Mutating an antibody Fv against a DUF1508 protein

The target is a DUF1508 domain-containing protein from an Actinomycetes bacterium: MRILIDRDSNGHYRWRLVRRTPHGADVLARGVRGYPDERSCQDAAGLVGRASGEAMLIVQRSDGHWQWAISGPDGERLAESPAIFTDAAACGRALEDLRRASNGARTG

The starting Fv, numbered sequentially along each chain: VH: QVQLQQSGAELVKPGASVKLSCKASGYTSNGPFMYWVKQRPGQGLEWIGEILPVIDVTNFNEKFKSKATLTVDKSSSTAYMQLSSLTSEDSAVYYCTRWGRQRYWGQGTLVTVSA VL: DIQMTQSPASLSVSVGETVTITCRASENIYGWLAWYQQKQGKSPQLLVYAASKLADGVPSRFSGSGSGTQYSLKINSLQSEDFGSYYCQHSLGSPSTFGGGTKLEIK

Structure prediction before any mutation:
Amino acid sequence: MRILIDRDSNGHYRWRLVRRTPHGADVLARGVRGYPDERSCQDAAGLVGRASGEAMLIVQRSDGHWQWAISGPDGERLAESPAIFTDAAACGRALEDLRRASNGARTG
Amino acid sequence: QVQLQQSGAELVKPGASVKLSCKASGYTSNGPFMYWVKQRPGQGLEWIGEILPVIDVTNFNEKFKSKATLTVDKSSSTAYMQLSSLTSEDSAVYYCTRWGRQRYWGQGTLVTVSA
Amino acid sequence: DIQMTQSPASLSVSVGETVTITCRASENIYGWLAWYQQKQGKSPQLLVYAASKLADGVPSRFSGSGSGTQYSLKINSLQSEDFGSYYCQHSLGSPSTFGGGTKLEIK
Repeated sequence: MRILIDRDSNGHYRWRLVRRTPHGADVLARGVRGYPDERSCQDAAGLVGRASGEAMLIVQRSDGHWQWAISGPDGERLAESPAIFTDAAACGRALEDLRRASNGARTG
Repeated sequence: QVQLQQSGAELVKPGASVKLSCKASGYTSNGPFMYWVKQRPGQGLEWIGEILPVIDVTNFNEKFKSKATLTVDKSSSTAYMQLSSLTSEDSAVYYCTRWGRQRYWGQGTLVTVSA
Repeated sequence: DIQMTQSPASLSVSVGETVTITCRASENIYGWLAWYQQKQGKSPQLLVYAASKLADGVPSRFSGSGSGTQYSLKINSLQSEDFGSYYCQHSLGSPSTFGGGTKLEIK
């Protein structure tokens, strides 16, 4: 599990959470905010992998597709799924895959 | 308004199992986890475990992994907790709740384990 | 697992006093903290979420504060209806453990 940090066109830092595979890297999550410095961006990315049930949302979009999101404690959106899903169960499995990958849930 | 309605009190013998229910009325929840809490008489709150209603994915406090089984019936918006191999230590009120800013708790279900 | 240490375990206080209850987390919980009030024989009721945000309908005499590992609930001008038990809970991850509780008794 790795955090990749890039600068956007406004000079802000954005993050992606990736998992190494034999064929490259799967993007598991991405931040929806820009951060003013690299440290705050990295801190935010580190919290997403630890998200609890309070932070996790499964949202139906206006086009009828599904997307998961992760909120901060005050309701601010921190992350979203890199893909959209045709049904809520597929979306929920993708979110749980993120939890397992982030927490090393080898025992659970 | 919108409530978590829990099943009624249970009086059971040691060694038995019991299945408690928690029905969410008034909405289809595809949101956050639902979780269960134990409270023995005069004691504090213990987090048992949680279930994601969209799929039957569960996480448990290690203390309760062999005691509790969590399931959900999505069509009825009802979560269930089965407690197995009951002892007097399992006599408690059990609450269901869900995450959220309008964080509602069920009314609790009293389980009494008595010979 | 994140451990929550809540203090004091009990208080005996008079109406009109100001009370502070504290929770210490074993690691940084980044404001993922809630406070509950539980009256005898009732379900817990949410008072504070996100460390400092009051839940709907909660009187302004309640306030939450803190960050990192140290969090507090303050009750200004205690009223007779405020007696009961108080709990903190973190929600950073699973298990989302509770503090041990504080029993608030009116003198």

All structures and binding effects here come from computation, not measurement.

Problem: In step 1, is heavy-chain Asn30→Asp expected to keep, gain or lose binding?

Solution: It is expected to keep it. Asn30 rests against target Trp66, while Asp finds no lasting partner, so that contact seems dispensable. The starting design remains the parent sequence, which only an improvement replaces.

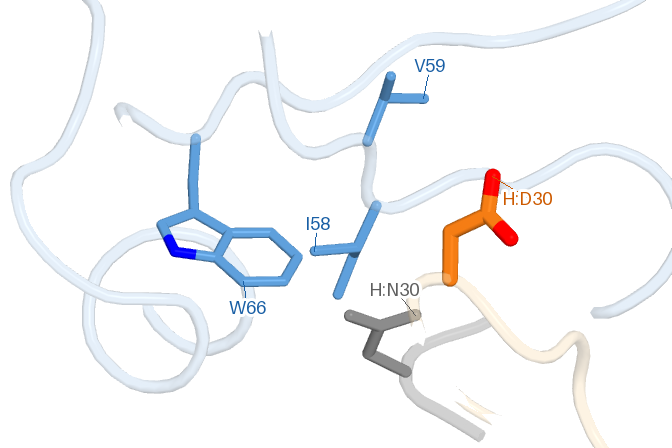
Heavy-chain Asn30→Asp, old side chain gray and new orange, with target Ile58, Val59 and Trp66 in blue. Dashes in these pictures mark polar contacts in a single prediction; the text counts only contacts that most of the models share.

Problem: Is heavy-chain Val57→Lys better, worse or a tie?

Solution: A predicted tie. Both residues lie against target Glu96, but Lys also brings its positive charge near target Arg100. Attraction and repulsion may roughly cancel.

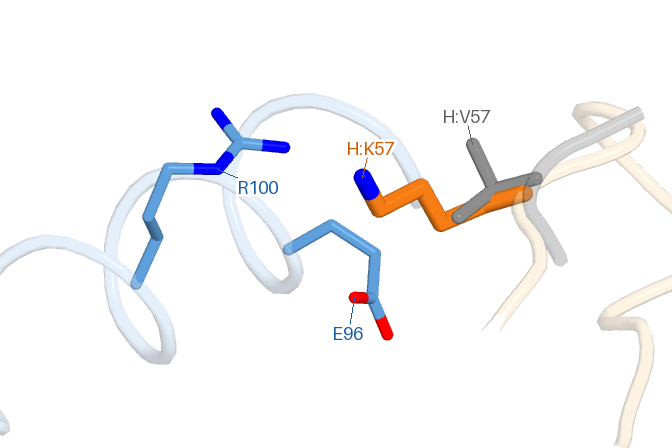
Heavy-chain Val57→Lys with target Glu96 and Arg100.

Problem: Does heavy-chain Val54→Gln raise, lower or preserve binding?

Solution: It lowers predicted binding. Val54 nestles against target Ile58, Ala88 and Ala89, whereas Gln holds no stable contact. This nonpolar patch probably suits a compact hydrophobic side chain better than a long polar one.

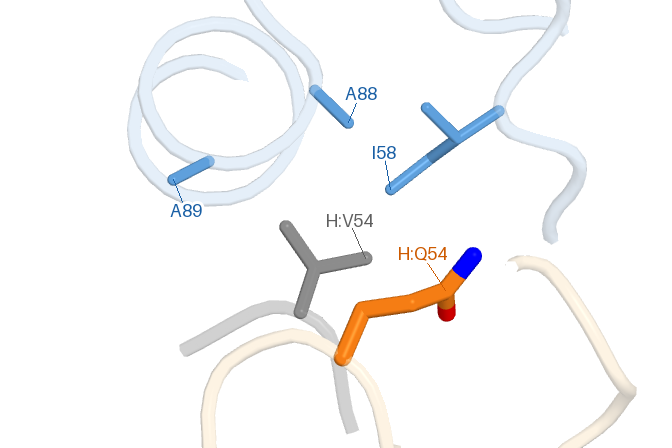
Heavy-chain Val54→Gln with target Ile58, Ala88 and Ala89.

Problem: After light-chain Trp32→His, does the antibody attach better?

Solution: No, it is predicted to attach far less well. Trp32 spreads across target Glu54, Ala55, Ser71, Gly72 and Pro73. The His variant cannot be placed reliably, so its contacts are unknown, but a smaller, more polar ring plausibly fails to cover that surface.

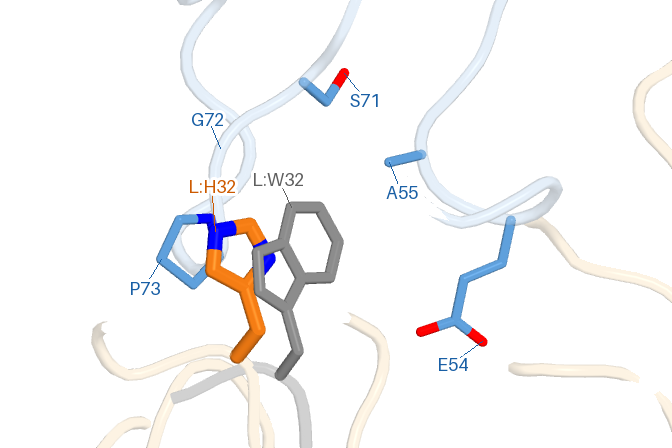
Light-chain Trp32→His with target Glu54, Ala55, Ser71, Gly72 and Pro73.

Problem: How does heavy-chain Arg101→Met alter the interaction?

Solution: The modelled interaction is about as strong as before. Arg101, in CDR-H3, hydrogen-bonds to the backbone of target Asp74, while Met makes no consistent contact. That bond apparently contributes little.

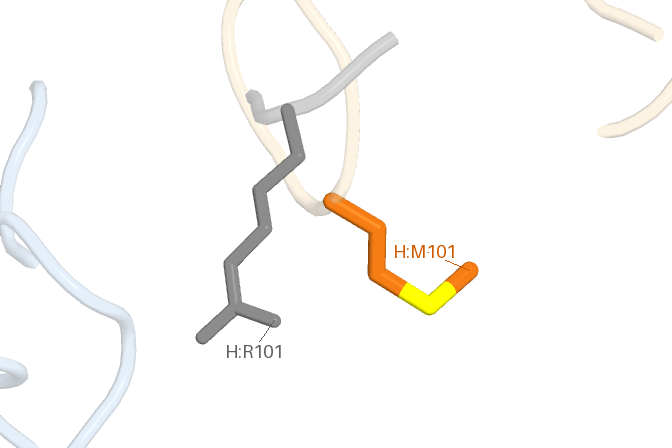
Heavy-chain Arg101→Met, with the old binder laid onto the new pose and no target residue close enough to draw.

Problem: Should heavy-chain Phe33→Trp keep, gain or lose binding?

Solution: It is predicted to keep it. Phe33 touches target Gly53, Met56 and Arg99, and Trp meets target Ser52 and Gly53 instead. Either aromatic ring seems to serve.

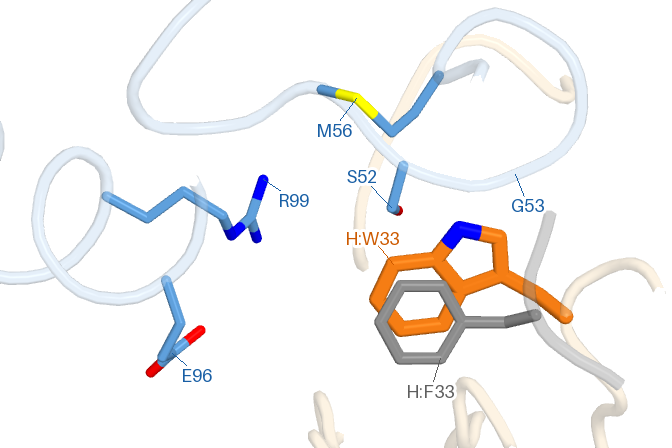
Heavy-chain Phe33→Trp with target Ser52, Gly53, Met56, Glu96 and Arg99.

Problem: Which tag fits heavy-chain Arg101→Asp: better, worse or tie?

Solution: Tie, as computed. The bond to target Asp74 disappears again, and amid other shifts heavy-chain Pro32 picks up target Met56 and Leu57. Tolerance of a reversed charge suggests that heavy-chain position 101 is peripheral.

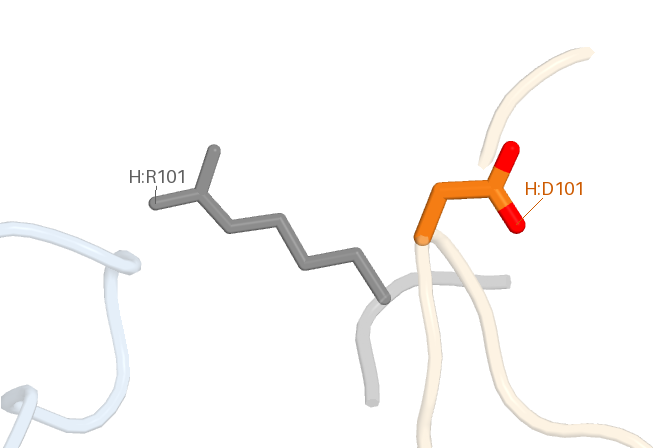
Heavy-chain Arg101→Asp, with the old binder laid onto the new pose and no target residue within drawing range.

Problem: Does heavy-chain Trp99→Glu raise, lower or preserve binding?

Solution: It lowers computed binding. Both side chains sit against target Gly53 and Glu54, but the mutation puts one acid beside another. Repulsion, along with loss of the broad ring, is the likely cost.

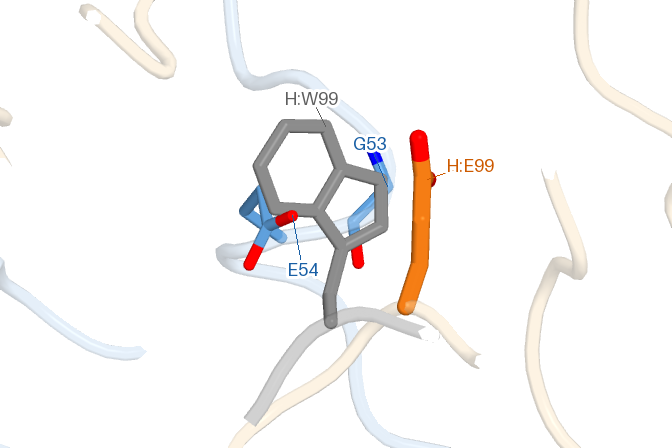
Heavy-chain Trp99→Glu with target Gly53 and Glu54.

Problem: Does light-chain Gly31→Asn make the antibody attach better?

Solution: Yes, it is predicted to attach better. Gly and Asn both merely graze target Pro73, so local contacts do not explain the gain. Elsewhere, heavy-chain Asn59 gains a hydrogen bond to target Arg99, and heavy-chain Val54 leaves target Ala89. The mutation joins the parent sequence.

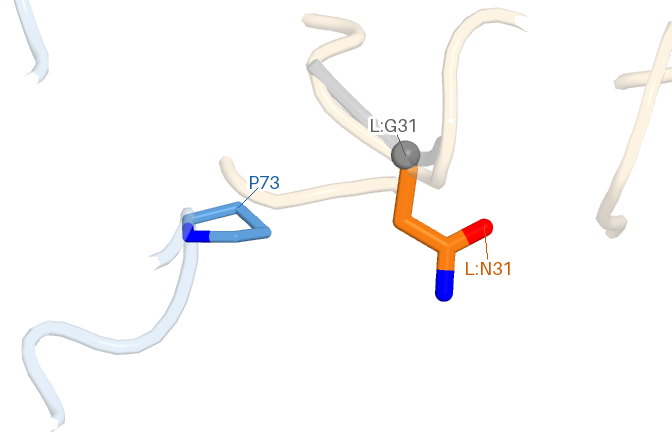
Light-chain Gly31→Asn with target Pro73.

Problem: What does light-chain Leu92→Glu do to the interaction?

Solution: The predicted interaction is diminished. Glu keeps Leu's packing against target Arg50 and even adds a salt bridge to it. However, heavy-chain contacts rearrange: Tyr35 and Pro32 gain some, while Ile55, Asn59 and Trp99 lose some. The salt bridge may not repay the cost of stripping water from a charge.

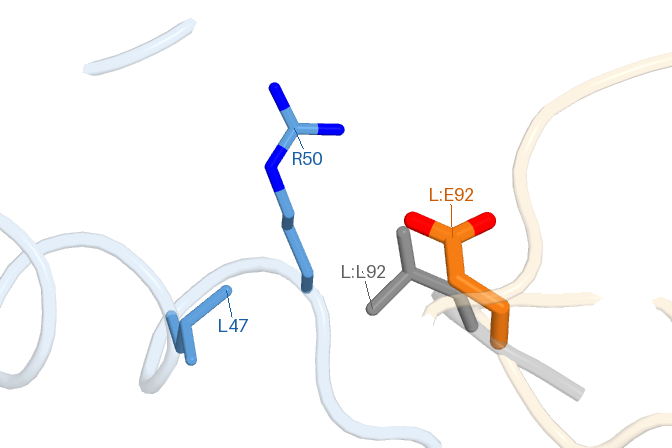
Light-chain Leu92→Glu with target Leu47 and Arg50.

Problem: Is light-chain Leu92→Met likely to keep, gain or lose binding?

Solution: It is expected to keep it. Met leans on target Arg50 just as Leu does, consistent with one hydrophobic side chain standing in for another. The parent sequence retains Leu.

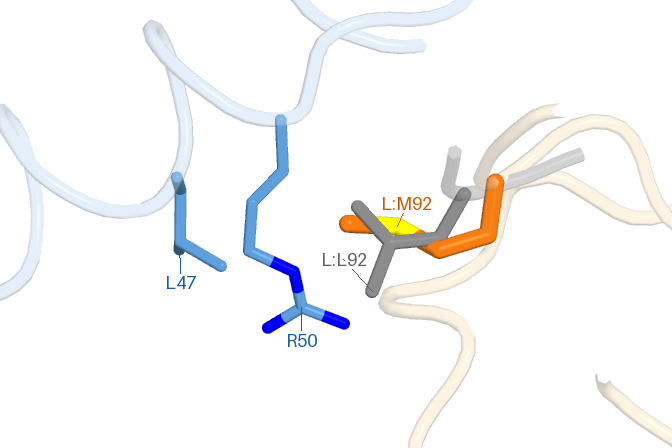
Light-chain Leu92→Met with target Leu47 and Arg50.

Problem: Is heavy-chain Phe33→Leu better, worse or a tie?

Solution: Worse, by prediction. In the current parent sequence, Phe33 presses on target Gly53 and Met56, while Leu only brushes that glycine. Since Trp is tolerated, the site appears to need a broad ring as well as hydrophobicity.

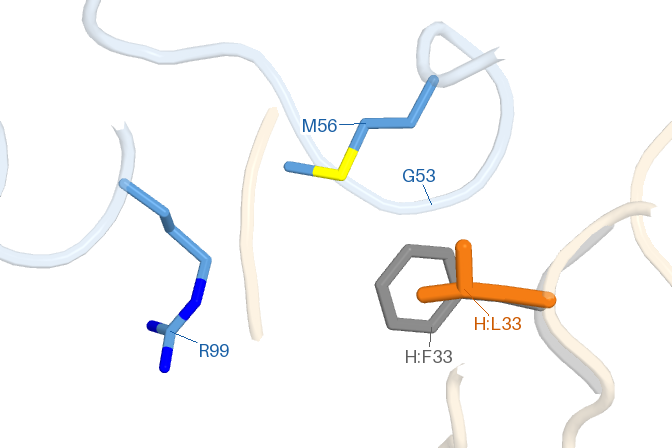
Heavy-chain Phe33→Leu with target Gly53, Met56 and Arg99.

Problem: Does heavy-chain Val57→Ser raise, lower or preserve binding?

Solution: It raises predicted binding. Ser stays against target Glu96 and adds a hydrogen bond to it, which Val's side chain cannot make. Among other shifts, heavy-chain Pro32 gains target Met56 and Ile58, and heavy-chain Phe33 regains target Arg99. The benefit may therefore come from how a smaller residue lets the loops settle. Ser57 enters the parent sequence.

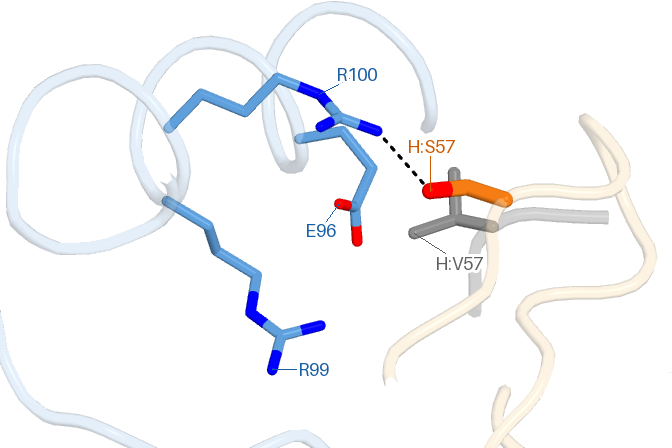
Heavy-chain Val57→Ser with target Glu96, Arg99 and Arg100.

Problem: With heavy-chain Gly31→Arg and light-chain Leu92→Phe together, does the antibody attach better?

Solution: Yes, modelled attachment improves. Phe keeps Leu's contact with target Arg50 and extends to target Leu47, as a larger hydrophobic group can. Gly skims target Met56 and Leu57, and Arg just as lightly skims those and Glu54. Next door, heavy-chain Asn30 now meets target Leu57 and Val59 and forms a backbone-to-backbone hydrogen bond with target Ile58. Both mutations carry forward, and neither can take the credit alone.

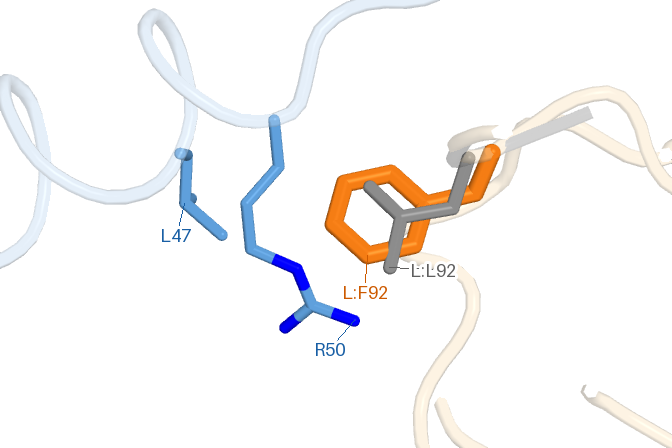
Light-chain Leu92→Phe with target Leu47 and Arg50.

Problem: How do heavy-chain Pro32→Met and Ser57→Thr together alter the interaction?

Solution: The computed interaction is diminished. Met gives up Pro's contact with target Ile58, and Thr touches target Glu96 without Ser's hydrogen bond. Heavy-chain Asn30 releases the target strand, although heavy-chain Arg31 now reaches target Ile58 and Trp66. Rigid proline may help shape CDR-H1, but this step cannot separate the two mutations. Neither is kept.

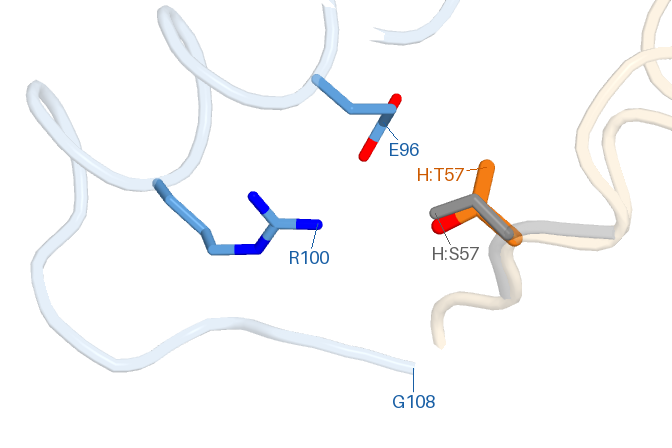
Heavy-chain Ser57→Thr with target Glu96, Arg100 and Gly108.

Problem: Should heavy-chain Thr58→Gly keep, gain or lose binding?

Solution: It is predicted to keep it. Neither residue engages the target steadily. Heavy-chain Leu52 gains contact with target Glu96, while heavy-chain Ser57 loses its hydrogen bond there, suggesting that bond is not essential. The parent sequence is unchanged.

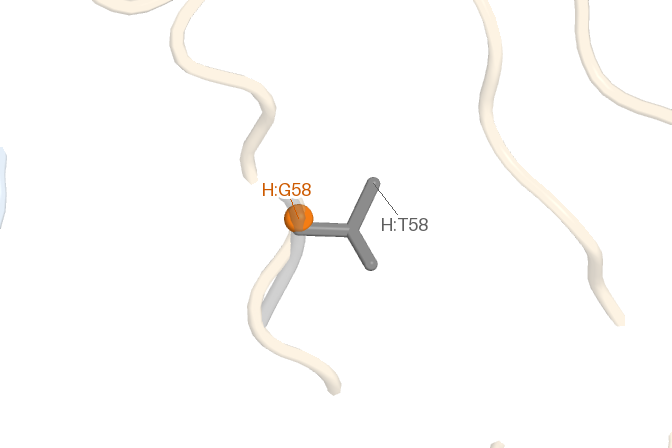
Heavy-chain Thr58→Gly, with no target residue near enough to show.

The best design combines heavy-chain Gly31→Arg and Val57→Ser with light-chain Gly31→Asn and Leu92→Phe. It has a confidently modelled interface and is predicted to bind far better than the starting antibody.

Its sequence: VH: QVQLQQSGAELVKPGASVKLSCKASGYTSNRPFMYWVKQRPGQGLEWIGEILPVIDSTNFNEKFKSKATLTVDKSSSTAYMQLSSLTSEDSAVYYCTRWGRQRYWGQGTLVTVSA VL: DIQMTQSPASLSVSVGETVTITCRASENIYNWLAWYQQKQGKSPQLLVYAASKLADGVPSRFSGSGSGTQYSLKINSLQSEDFGSYYCQHSFGSPSTFGGGTKLEIK

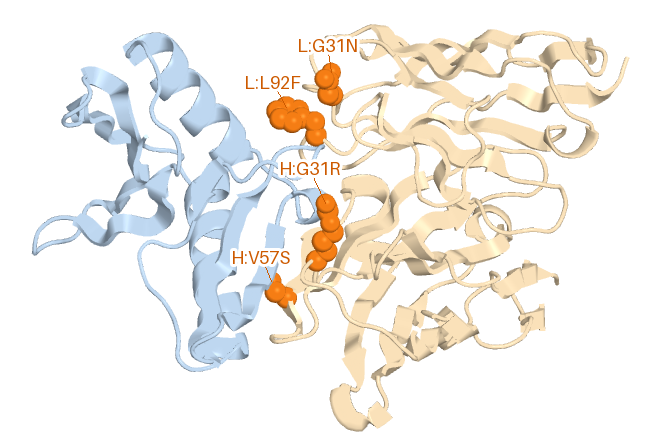
The final complex, target pale blue and antibody pale orange, with mutated side chains as orange spheres.

Against this target, the predictions favor large aromatic side chains around target Gly53 to Met56: above all light-chain Trp32, along with heavy-chain Trp99 and Phe or Trp at heavy-chain 33. They also favor a compact hydrophobic residue at heavy-chain 54, facing target Ala88 and Ala89, a small Ser at heavy-chain 57 beside target Glu96, and a hydrophobic residue at light-chain 92 against target Arg50. Light-chain Asn31 helps for unclear reasons, and heavy-chain Arg31 is supported only together with light-chain Phe92.

Modelled salt bridges link heavy-chain Glu50 to target Arg99, heavy-chain Arg103 to target Glu54, and light-chain Glu27 to target Arg50, though no step tests them. Heavy-chain 58 and 101 appear tolerant. The predictions argue against shrinking the central rings, putting a long polar residue at heavy-chain 54, changing heavy-chain Pro32 and Ser57 to Met and Thr together, or placing Glu at heavy-chain 99 or at light-chain 92, even though the latter offers a salt bridge.